# A nanobody at the helical face of an anti-sigma factor antagonist

A threonine on one helix of the target, an anti-sigma factor antagonist, lies at the centre of this site, with all three nanobody CDRs and part of the framework converging on it. Binding has not been measured, and every structure and effect described here comes from computational prediction.

Target sequence: MFGVPPGGETSVTSHPDPRDGEMIRTTFDAVTEELEPGVLLVRLSGEIDIATTDFAAESIRAAVAPPARLVLIDVSAVTFCSSAGLGNLVEARNLAGQHNITLALVGVGRPVDRPLSVTGLGGQFRIYADVEEARRELP

Starting nanobody: QLQLVESGGGLVQAGGSMRLSCAASGSIITHVMGWHRQAPGKQRELVAAILGSLTNYDDSVKGRFTISRDNTKNTVYLQMNSLKVEDTAVYYCARDFYSDSGDSYWGQGTQVTVSS

Predicted structure:
């Protein structure tokens, strides 16, 4: 199920019906859950590239907005991250700043770590090994 | 095929300033752009990177160098102030330079020589 439409989340996950969505890219998914009031976890999985970046952006924009106070973006299941995907993370950081929301990345593996390390942009993000660590270190 | 062409290099005295330009033959707006440099006998190293409004600098150039971009001209700049002899290098412009998949692009480089 996508974490997008209210009420509709339910009937089924995916934003559009998975059957009708054979055209939906199966190589990427974004699922948002509320861990407690104001604390959201966005789990990204698969490949973030030009073909999937609009969906990733939509999911991030929905989560990084009032009334959220903390948004954790879990990238542990991301297998590829293009410059467009890095752009999604930069936009998340910008939105968080605009709304006074704390943003952190968790589970940064090589597909995300390498671009962040090679560009040196990783120092602009709060990064934790996992959700448990982030929740312990952040209010 | 994207082409990146650096210009603006040359000889400058220590303490001076110089601005490098990198003209791209296509859009750079959603891409990571960066300047690297390679001094004689050294490995090529990242000097500065930019993606959207987010920038990063090597510690040796912070406060002296500024990366910027003009998306309408598909051009990236490196303003270099308070130049030191150790800034002498060939400076390369690059797009998406972290990529192993062949969608990274590099310019041919422009020489910057700082004399004492």
């Amino acid at each position: 199920m996508f974490g997008v439409p209210p009420g509709g989340e339910t009937s089924v996950t995916s934003h559009p019906d998975p059957r009708d969505g054979e055209m939906i890219r199966t190589t990427f998914d974004a699922v948002t859950e509320e861990l407690e009031p104001g604390v959201l976890l966005v789990r990204l999985s698969g490949e973030i590239d030009i073909a999937t970046t609009d969906f990733a952006a939509e999911s991030i924009r929905a989560a990084v907005a009032p009334p959220a106070r903390l948004v954790l973006i879990d990238v542990s299941a991301v297998t590829f991250c293009s410059s467009a995907g890095l752009g999604n993370l930069v936009e998340a950081r910008n939105l968080a700043g605009q709304h006074n929301i704390t943003l952190a990345l968790v589970g940064v593996g090589r597909p995300v770590d390498r671009p962040l390390s090679v560009t040196g942009l990783g120092g602009q993000f709060r990064i934790y090994a996992d959700v448990e660590e982030a929740r312990r270190e952040l209010p | 095929q994207l082409q990146l062409v650096e210009s603006g290099g040359g000889l400058v005295q220590a303490g001076g300033s110089m601005r490098l330009s990198c003209a791209a033959s296509g859009s750079i707006i959603t891409h990571v752009m960066g300047w690297h440099r390679q001094a004689p006998g050294k490995q090529r190293e990242l000097v500065a990177a930019i993606l959207g409004s987010l920038t990063n600098y090597d510690d040796s150039v912070k406060g002296r160098f500024t990366i910027s971009r003009d998306n309408t001209k598909n051009t990236v700049y490196l303003q270099m102030n308070s130049l030191k002899v150790e800034d002498t290098a060939v400076y390369y412009c690059a797009r998406d330079f972290y990529s192993d998949s062949g969608d990274s692009y590099w310019g041919q480089g422009t020489q910057v020589t700082v004399s004492s």

Residues are numbered sequentially along each chain, without an antibody scheme. The central threonine is target T119, surrounded by binder V32, L46, A49, N56 and F97. To one side, CDR2 covers a hydrophobic patch that includes target L86, V90 and L121. Elsewhere, CDR1 meets target S83 and CDR3 reaches target R114, P115 and V118. Each step mutates the incumbent, the best design so far, and is judged against it.

## CDR3 and the central helix

Step 1 is F97->Y, at a CDR3 phenylalanine that rests against target V118 and T119. In a word, the prediction is worse. The tyrosine keeps both contacts, but binder A49 leaves target T119, and the hydrogen bond from binder N56 moves from the backbone of T119 to that of target G120. Accommodating the hydroxyl may disturb the neighbouring fit, and the starting design stays the incumbent.

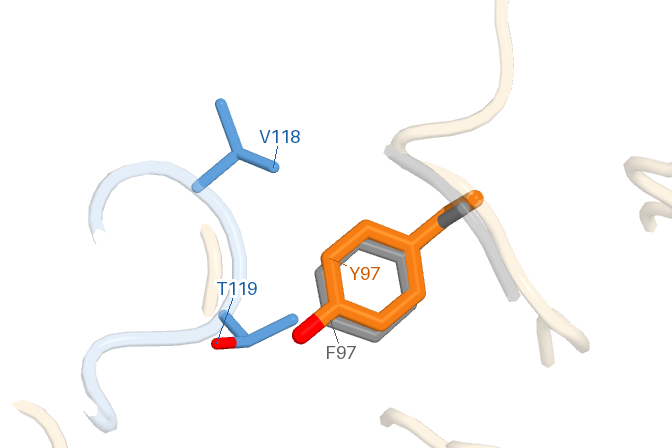
F97->Y beside target V118 and T119, with the old side chain gray, the new one orange and target residues blue. Only one of the repeated predictions is pictured each time, with dashes for its possible hydrogen bonds; a bond that most other predictions lack is treated as absent in the text.

Step 2 combines D96->P and D100->T in CDR3, where D96 grazes target S83 and D100 forms a salt bridge with target R114. The pair is expected to weaken binding greatly. No reliable pose emerges. Proline could distort the loop and threonine removes a complementary charge, but their effects cannot be separated.

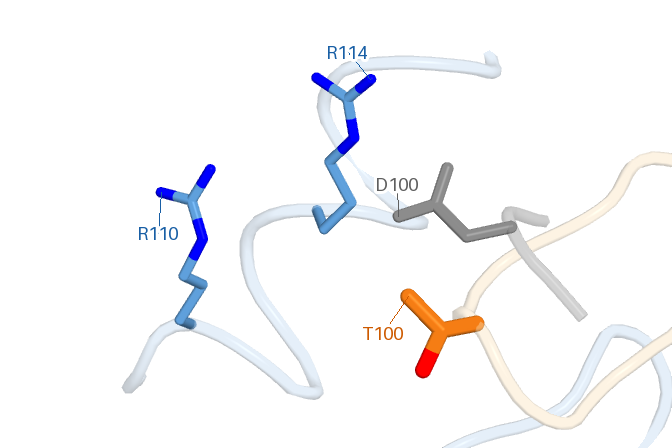
D100->T with target R110 and R114.

## The hydrophobic patch and neighbouring CDR1

Step 3, L54->K, replaces a CDR2 leucine nestled among target V90, R93, L121, Q124 and F125. Here is what the mutation does: it sharply lowers predicted affinity. The binder cannot be placed with confidence, plausibly because lysine brings a positive charge into a largely nonpolar hollow beside an arginine.

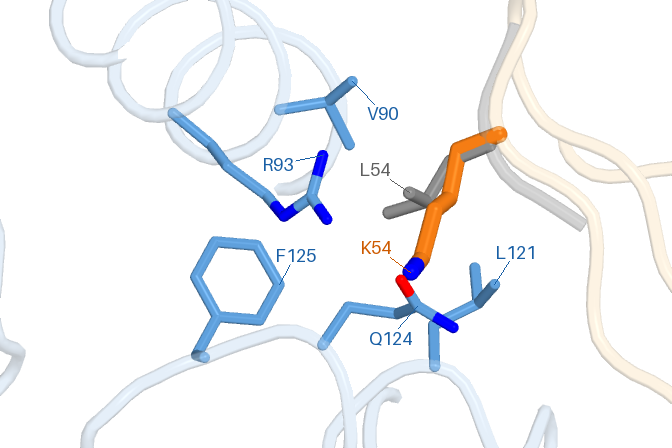
L54->K laid onto the earlier pose, among target V90, R93, L121, Q124 and F125.

Step 4 is V32->L, at the CDR1 valine touching target T119. Summed up briefly, the computed result is far worse. The bound arrangement becomes uncertain, which suggests that the crowded space around the threonine cannot take a longer side chain, even a hydrophobic one.

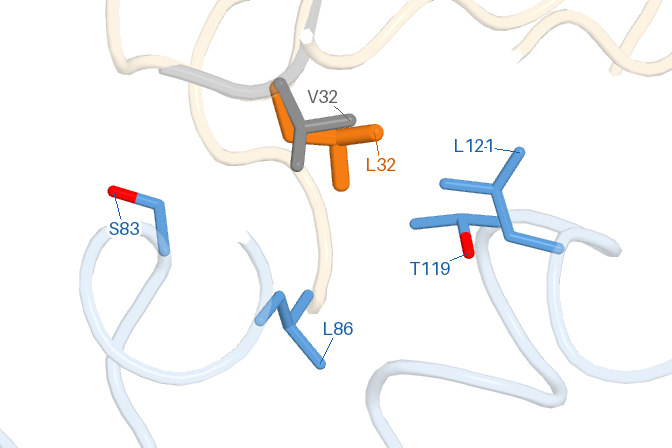
V32->L laid onto the earlier pose, with target S83, L86, T119 and L121.

Step 5 pairs T30->H with D100->Y. Binder T30 hydrogen-bonds through its backbone to target S83, while D100 pairs with target R114. These mutations are expected to leave binding about as it is, and are not kept. H30 leans on target I50 and makes a backbone-to-backbone hydrogen bond with target A84, and Y100 lies along target R114 and hydrogen-bonds to target R110. Target S83 loses its bond to binder H31 but gains others from binder V32 and Y98. The salt bridge thus seems replaceable when new contacts compensate.

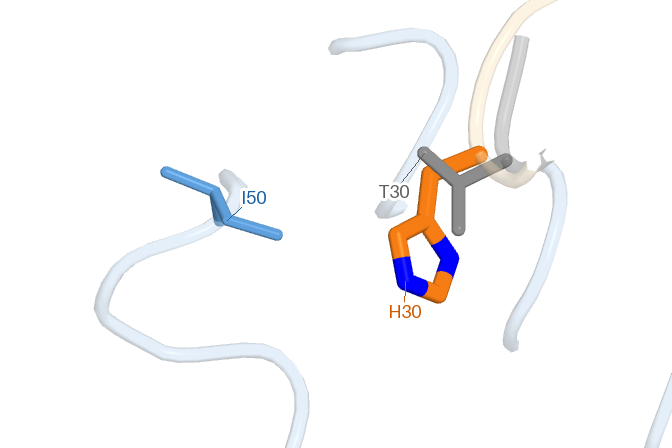
T30->H beside target I50.

Step 6 introduces L54->Y and D100->F, replacing the leucine in the hollow by target V90 and L121 and the charge partner of target R114. Their effect on this binder is a steep fall in modelled affinity. No dependable pose is found. Since position 100 accepts a ring in step 5, an oversized residue at 54 is the likelier cause, although phenylalanine at 100 also lacks that tyrosine's hydrogen-bonding hydroxyl.

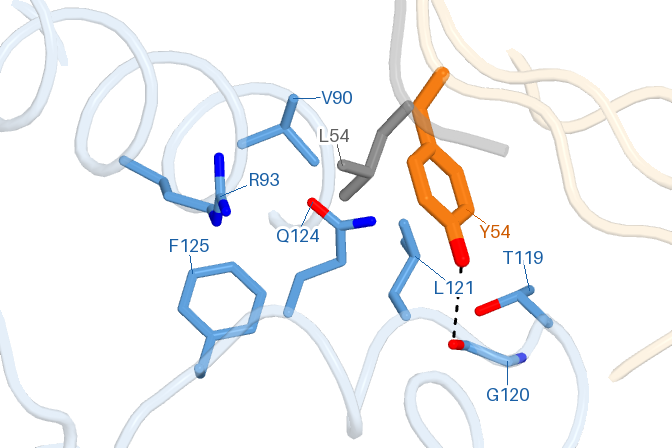
L54->Y among target V90, R93, T119, G120, L121, Q124 and F125.

Step 7, G52->L, alters a CDR2 glycine that has no consistent contact with the target. The one-word verdict on predicted binding is better. The leucine settles against target G87 and V90, with the other contacts preserved. A glycine in a helix leaves open space on its surface, and L52 probably fills that space while extending the hydrophobic cover of binder L51 and L54. This variant becomes the incumbent.

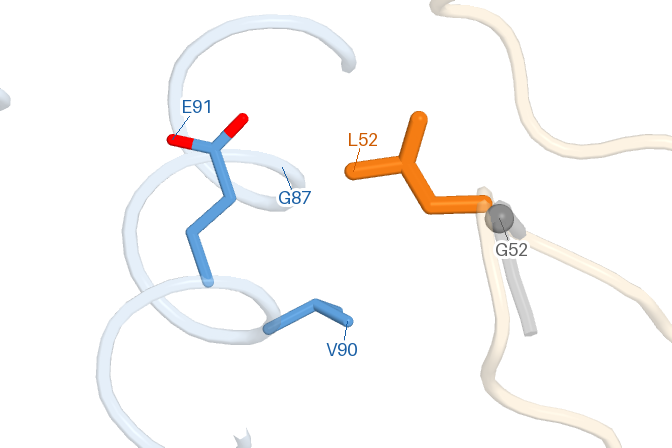
G52->L with target G87, V90 and E91.

## Polar contacts of CDR1 and CDR2

Step 8 makes T30->N and H31->F, at two CDR1 residues that hydrogen-bond to target S83, the first through its backbone. Together they are expected to weaken binding. N30 only brushes target S83 and A84, and F31 lies against the serine without bonding to it. Binder V32 and D96 gain hydrogen bonds to that serine, but these apparently do not make up for the original arrangement.

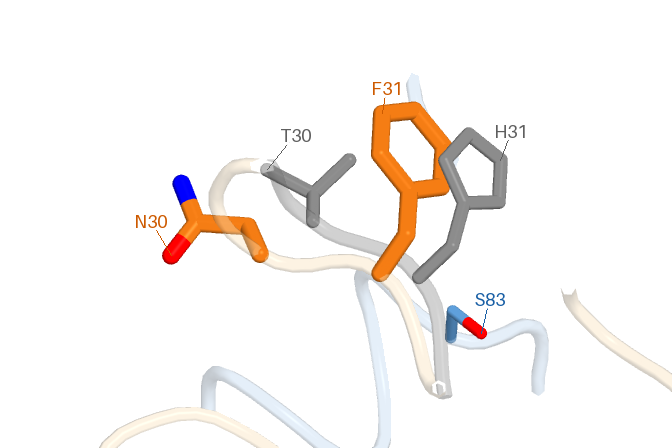
T30->N and H31->F around target S83.

Step 9 is S53->L, at a CDR2 serine that hydrogen-bonds to target N94 in the incumbent. What this does to the binder is lower its predicted affinity. The leucine scarcely reaches N94, so a polar contact seems to be given up for a hydrophobic group with little to bury itself against.

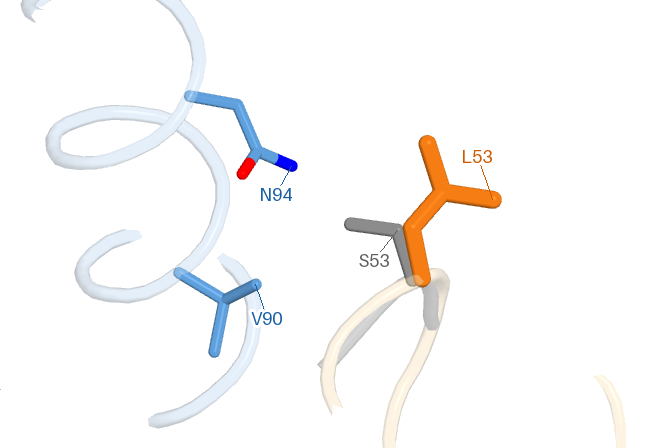
S53->L near target V90 and N94.

Step 10 joins N56->D with F97->L. Binder N56 hydrogen-bonds to the backbone of target T119 and touches target G120, while F97 covers target V118 and T119. In short, the prediction is much worse, and no trustworthy pose remains. Aspartate cannot donate a hydrogen bond to a backbone carbonyl as asparagine can, and leucine offers less surface than phenylalanine, so either mutation could be responsible.

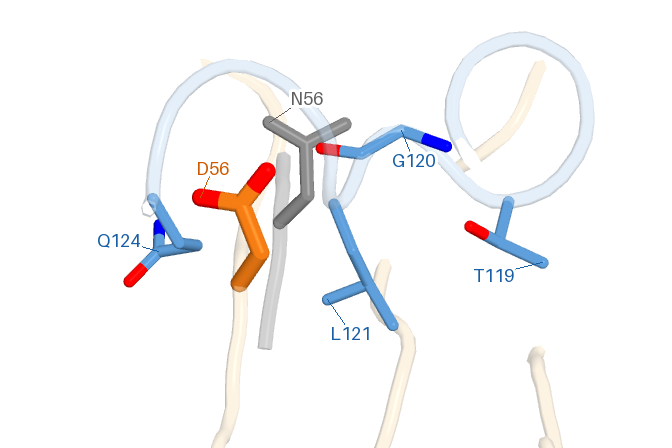
N56->D with target T119, G120, L121 and Q124.

## The CDR1 and CDR3 flank

Step 11 comprises I29->S in CDR1 and S99->T in CDR3, where neither original residue steadily touches the target. The pair is expected to improve binding. The new residues make no steady contact either, so contacts do not explain the gain. An effect on loop shape is possible, but neither mutation can be credited alone. Both join L52 in the new incumbent.

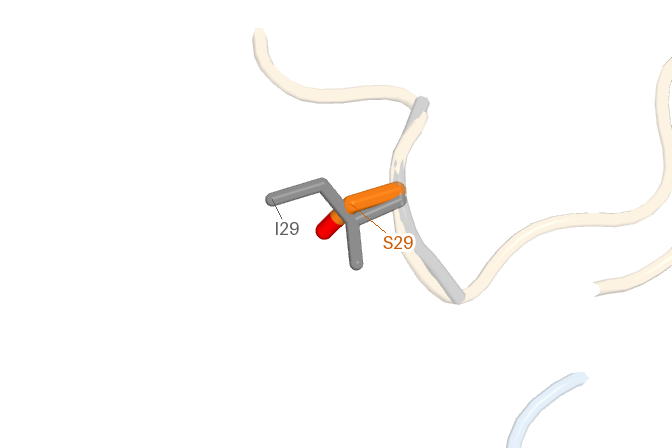
I29->S, with no target residue near enough to be drawn.

Step 12 applies Y98->L and D100->G. Binder Y98 lies across target L86, P115 and V118, hydrogen-bonds to the backbone of target S83, and uses its own backbone to bond with target R114, the salt-bridge partner of D100. Here is what the pair does: it greatly lowers computed affinity. L98 touches target S82, S83, L86 and P115 without the tyrosine's hydrogen bonds, and G100 has no lasting contact. Binder T30 and H31 also lose their bonds to S83, suggesting that a polar network shared by the two loops has loosened.

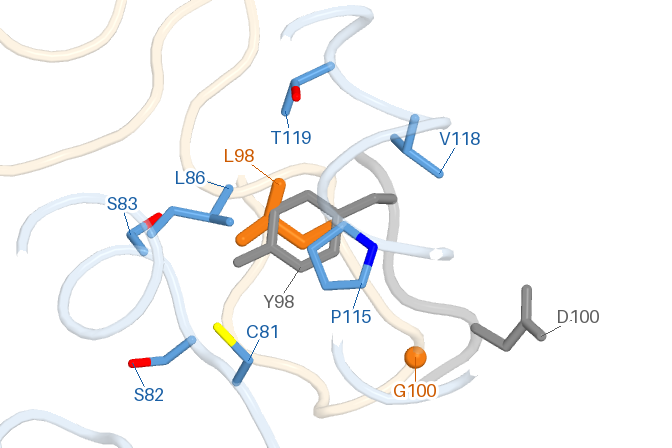
Y98->L and D100->G with target C81, S82, S83, L86, P115, V118 and T119.

## Around target T119 and L86

Step 13 makes L51->F and L52->H in CDR2. L51 contacts target L86, V90 and L121, and L52 covers target G87 and V90. In a word, the predicted effect is neutral, and the incumbent stays. The pose shifts, with F51 meeting target L86 and T119 and H52 finding no steady partner. Binder L46 and A49 leave T119, and L54 leaves V90. In exchange, L46 reaches target V118 and binder N56 bonds to the backbones of target S117 and V118, which may offset the losses.

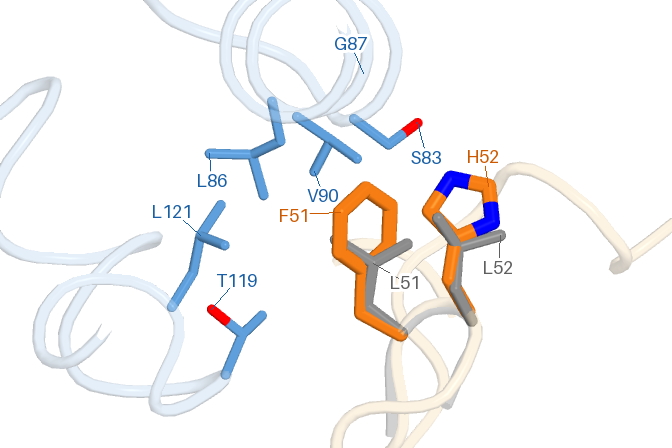
L51->F and L52->H, with the old binder laid onto the new pose, beside target S83, L86, G87, V90, T119 and L121.

Step 14, V32->A, shortens the valine that sits against target T119. It is expected to weaken binding severely. Alanine only skims target S83 and T119, binder T30 loses its bond to S83, and binder L54 parts from target L121. Taken with step 4, this implies a narrow size requirement, with leucine too large and alanine too small.

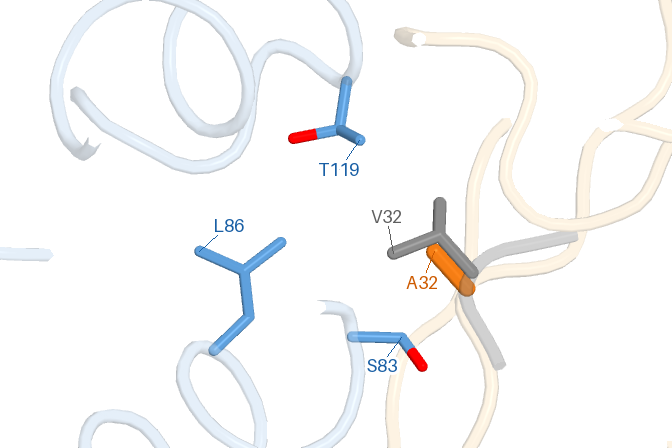
V32->A with target S83, L86 and T119.

Step 15 combines A49->L, at an alanine touching target T119, with Y98->R, at the tyrosine spanning target S83, L86, R114, P115 and V118. The effect on this binder is a large drop in predicted affinity, and its position on the target is unresolved. Leucine may crowd the threonine, and arginine may be repelled by target R110 and R114, but neither is tested alone.

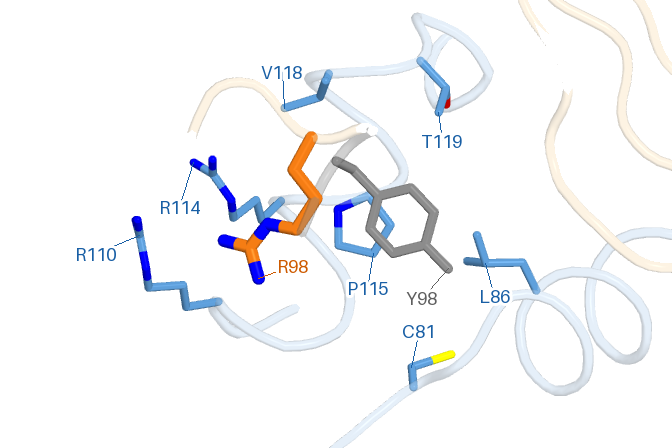
Y98->R laid onto the earlier pose, with target C81, L86, R110, R114, P115, V118 and T119.

Step 16 introduces V32->N and N56->M, replacing a nonpolar contact with target T119 and a hydrogen bond to its backbone, respectively. Put briefly, the modelled outcome is far worse. There is no credible pose to inspect. A reasonable inference is that both positions now have mismatched chemistry, with a polar amide at the hydrophobic contact and no side-chain donor for the backbone.

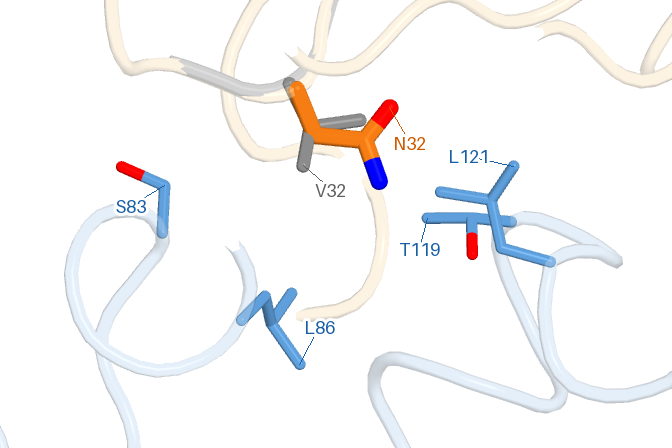
V32->N laid onto the earlier pose, with target S83, L86, T119 and L121.

Step 17 pairs F97->L with Y98->F, changing the ring over target V118 and T119 and the ring that hydrogen-bonds to the backbone of target S83. The combination is expected to weaken binding substantially. L97 makes only glancing contact with target R114 and V118. F98 lies broadly against the target and keeps its backbone bond to R114, but the hydrogen bond to S83 is gone, as is that from binder H31. Broad contact at 98 apparently cannot cover the joint loss of the hydroxyl and the neighbouring ring.

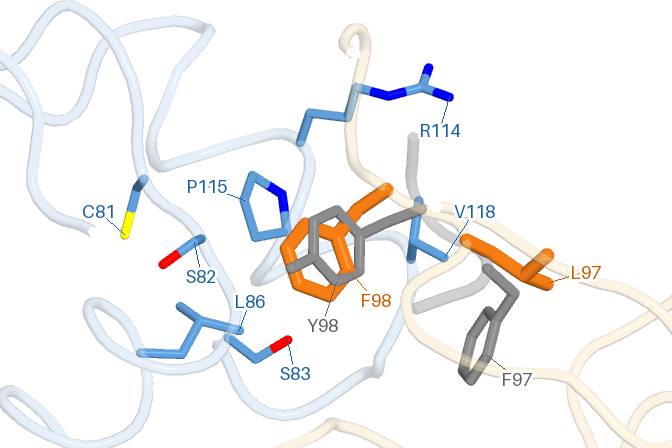
F97->L and Y98->F with target C81, S82, S83, L86, R114, P115 and V118.

## The interface as a whole

The best design is the incumbent from step 11, which carries I29->S, G52->L and S99->T. Its interface is confidently modelled, and it is predicted to bind far better than the starting nanobody.

Final nanobody: QLQLVESGGGLVQAGGSMRLSCAASGSISTHVMGWHRQAPGKQRELVAAILLSLTNYDDSVKGRFTISRDNTKNTVYLQMNSLKVEDTAVYYCARDFYTDSGDSYWGQGTQVTVSS

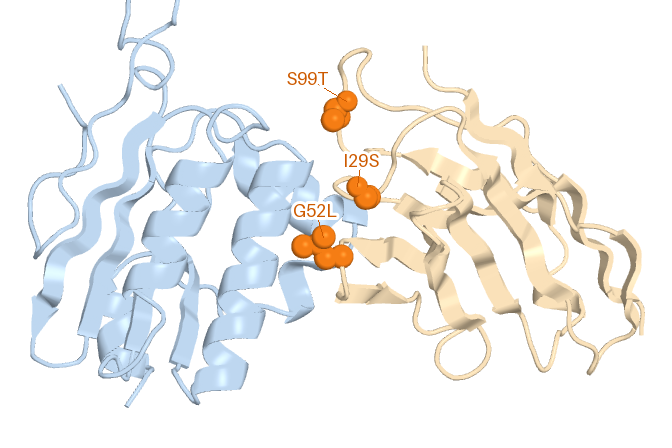
The final complex, with the target pale blue, the binder pale orange and the side chains that differ from the start as orange spheres.

The predictions favor a close fit around target T119, with valine at binder position 32 and phenylalanine rather than tyrosine at 97. They also support keeping the small A49, the amide of N56 and the ring and hydroxyl of Y98, although that evidence comes only from paired mutations. Over the target's hydrophobic patch, they favor leucines at binder positions 52 and 54, alongside L51. At the edges they favor hydrogen bonds, from CDR1 to target S83 and from binder S53 to target N94. Binder D100 complements target R114, though tyrosine serves about equally in combination with H30, and S29 and T99 are favored together for reasons the contacts leave open.

The changes to avoid, on the same predictions, are resizing binder V32, placing a positive charge or probably a bulky ring at 54, and trading the hydrogen-bonding side chains at 31, 53, 56 and 98 for nonpolar ones. Added hydrophobic bulk appears most useful where it fills vacant space, as leucine does over target G87 and V90.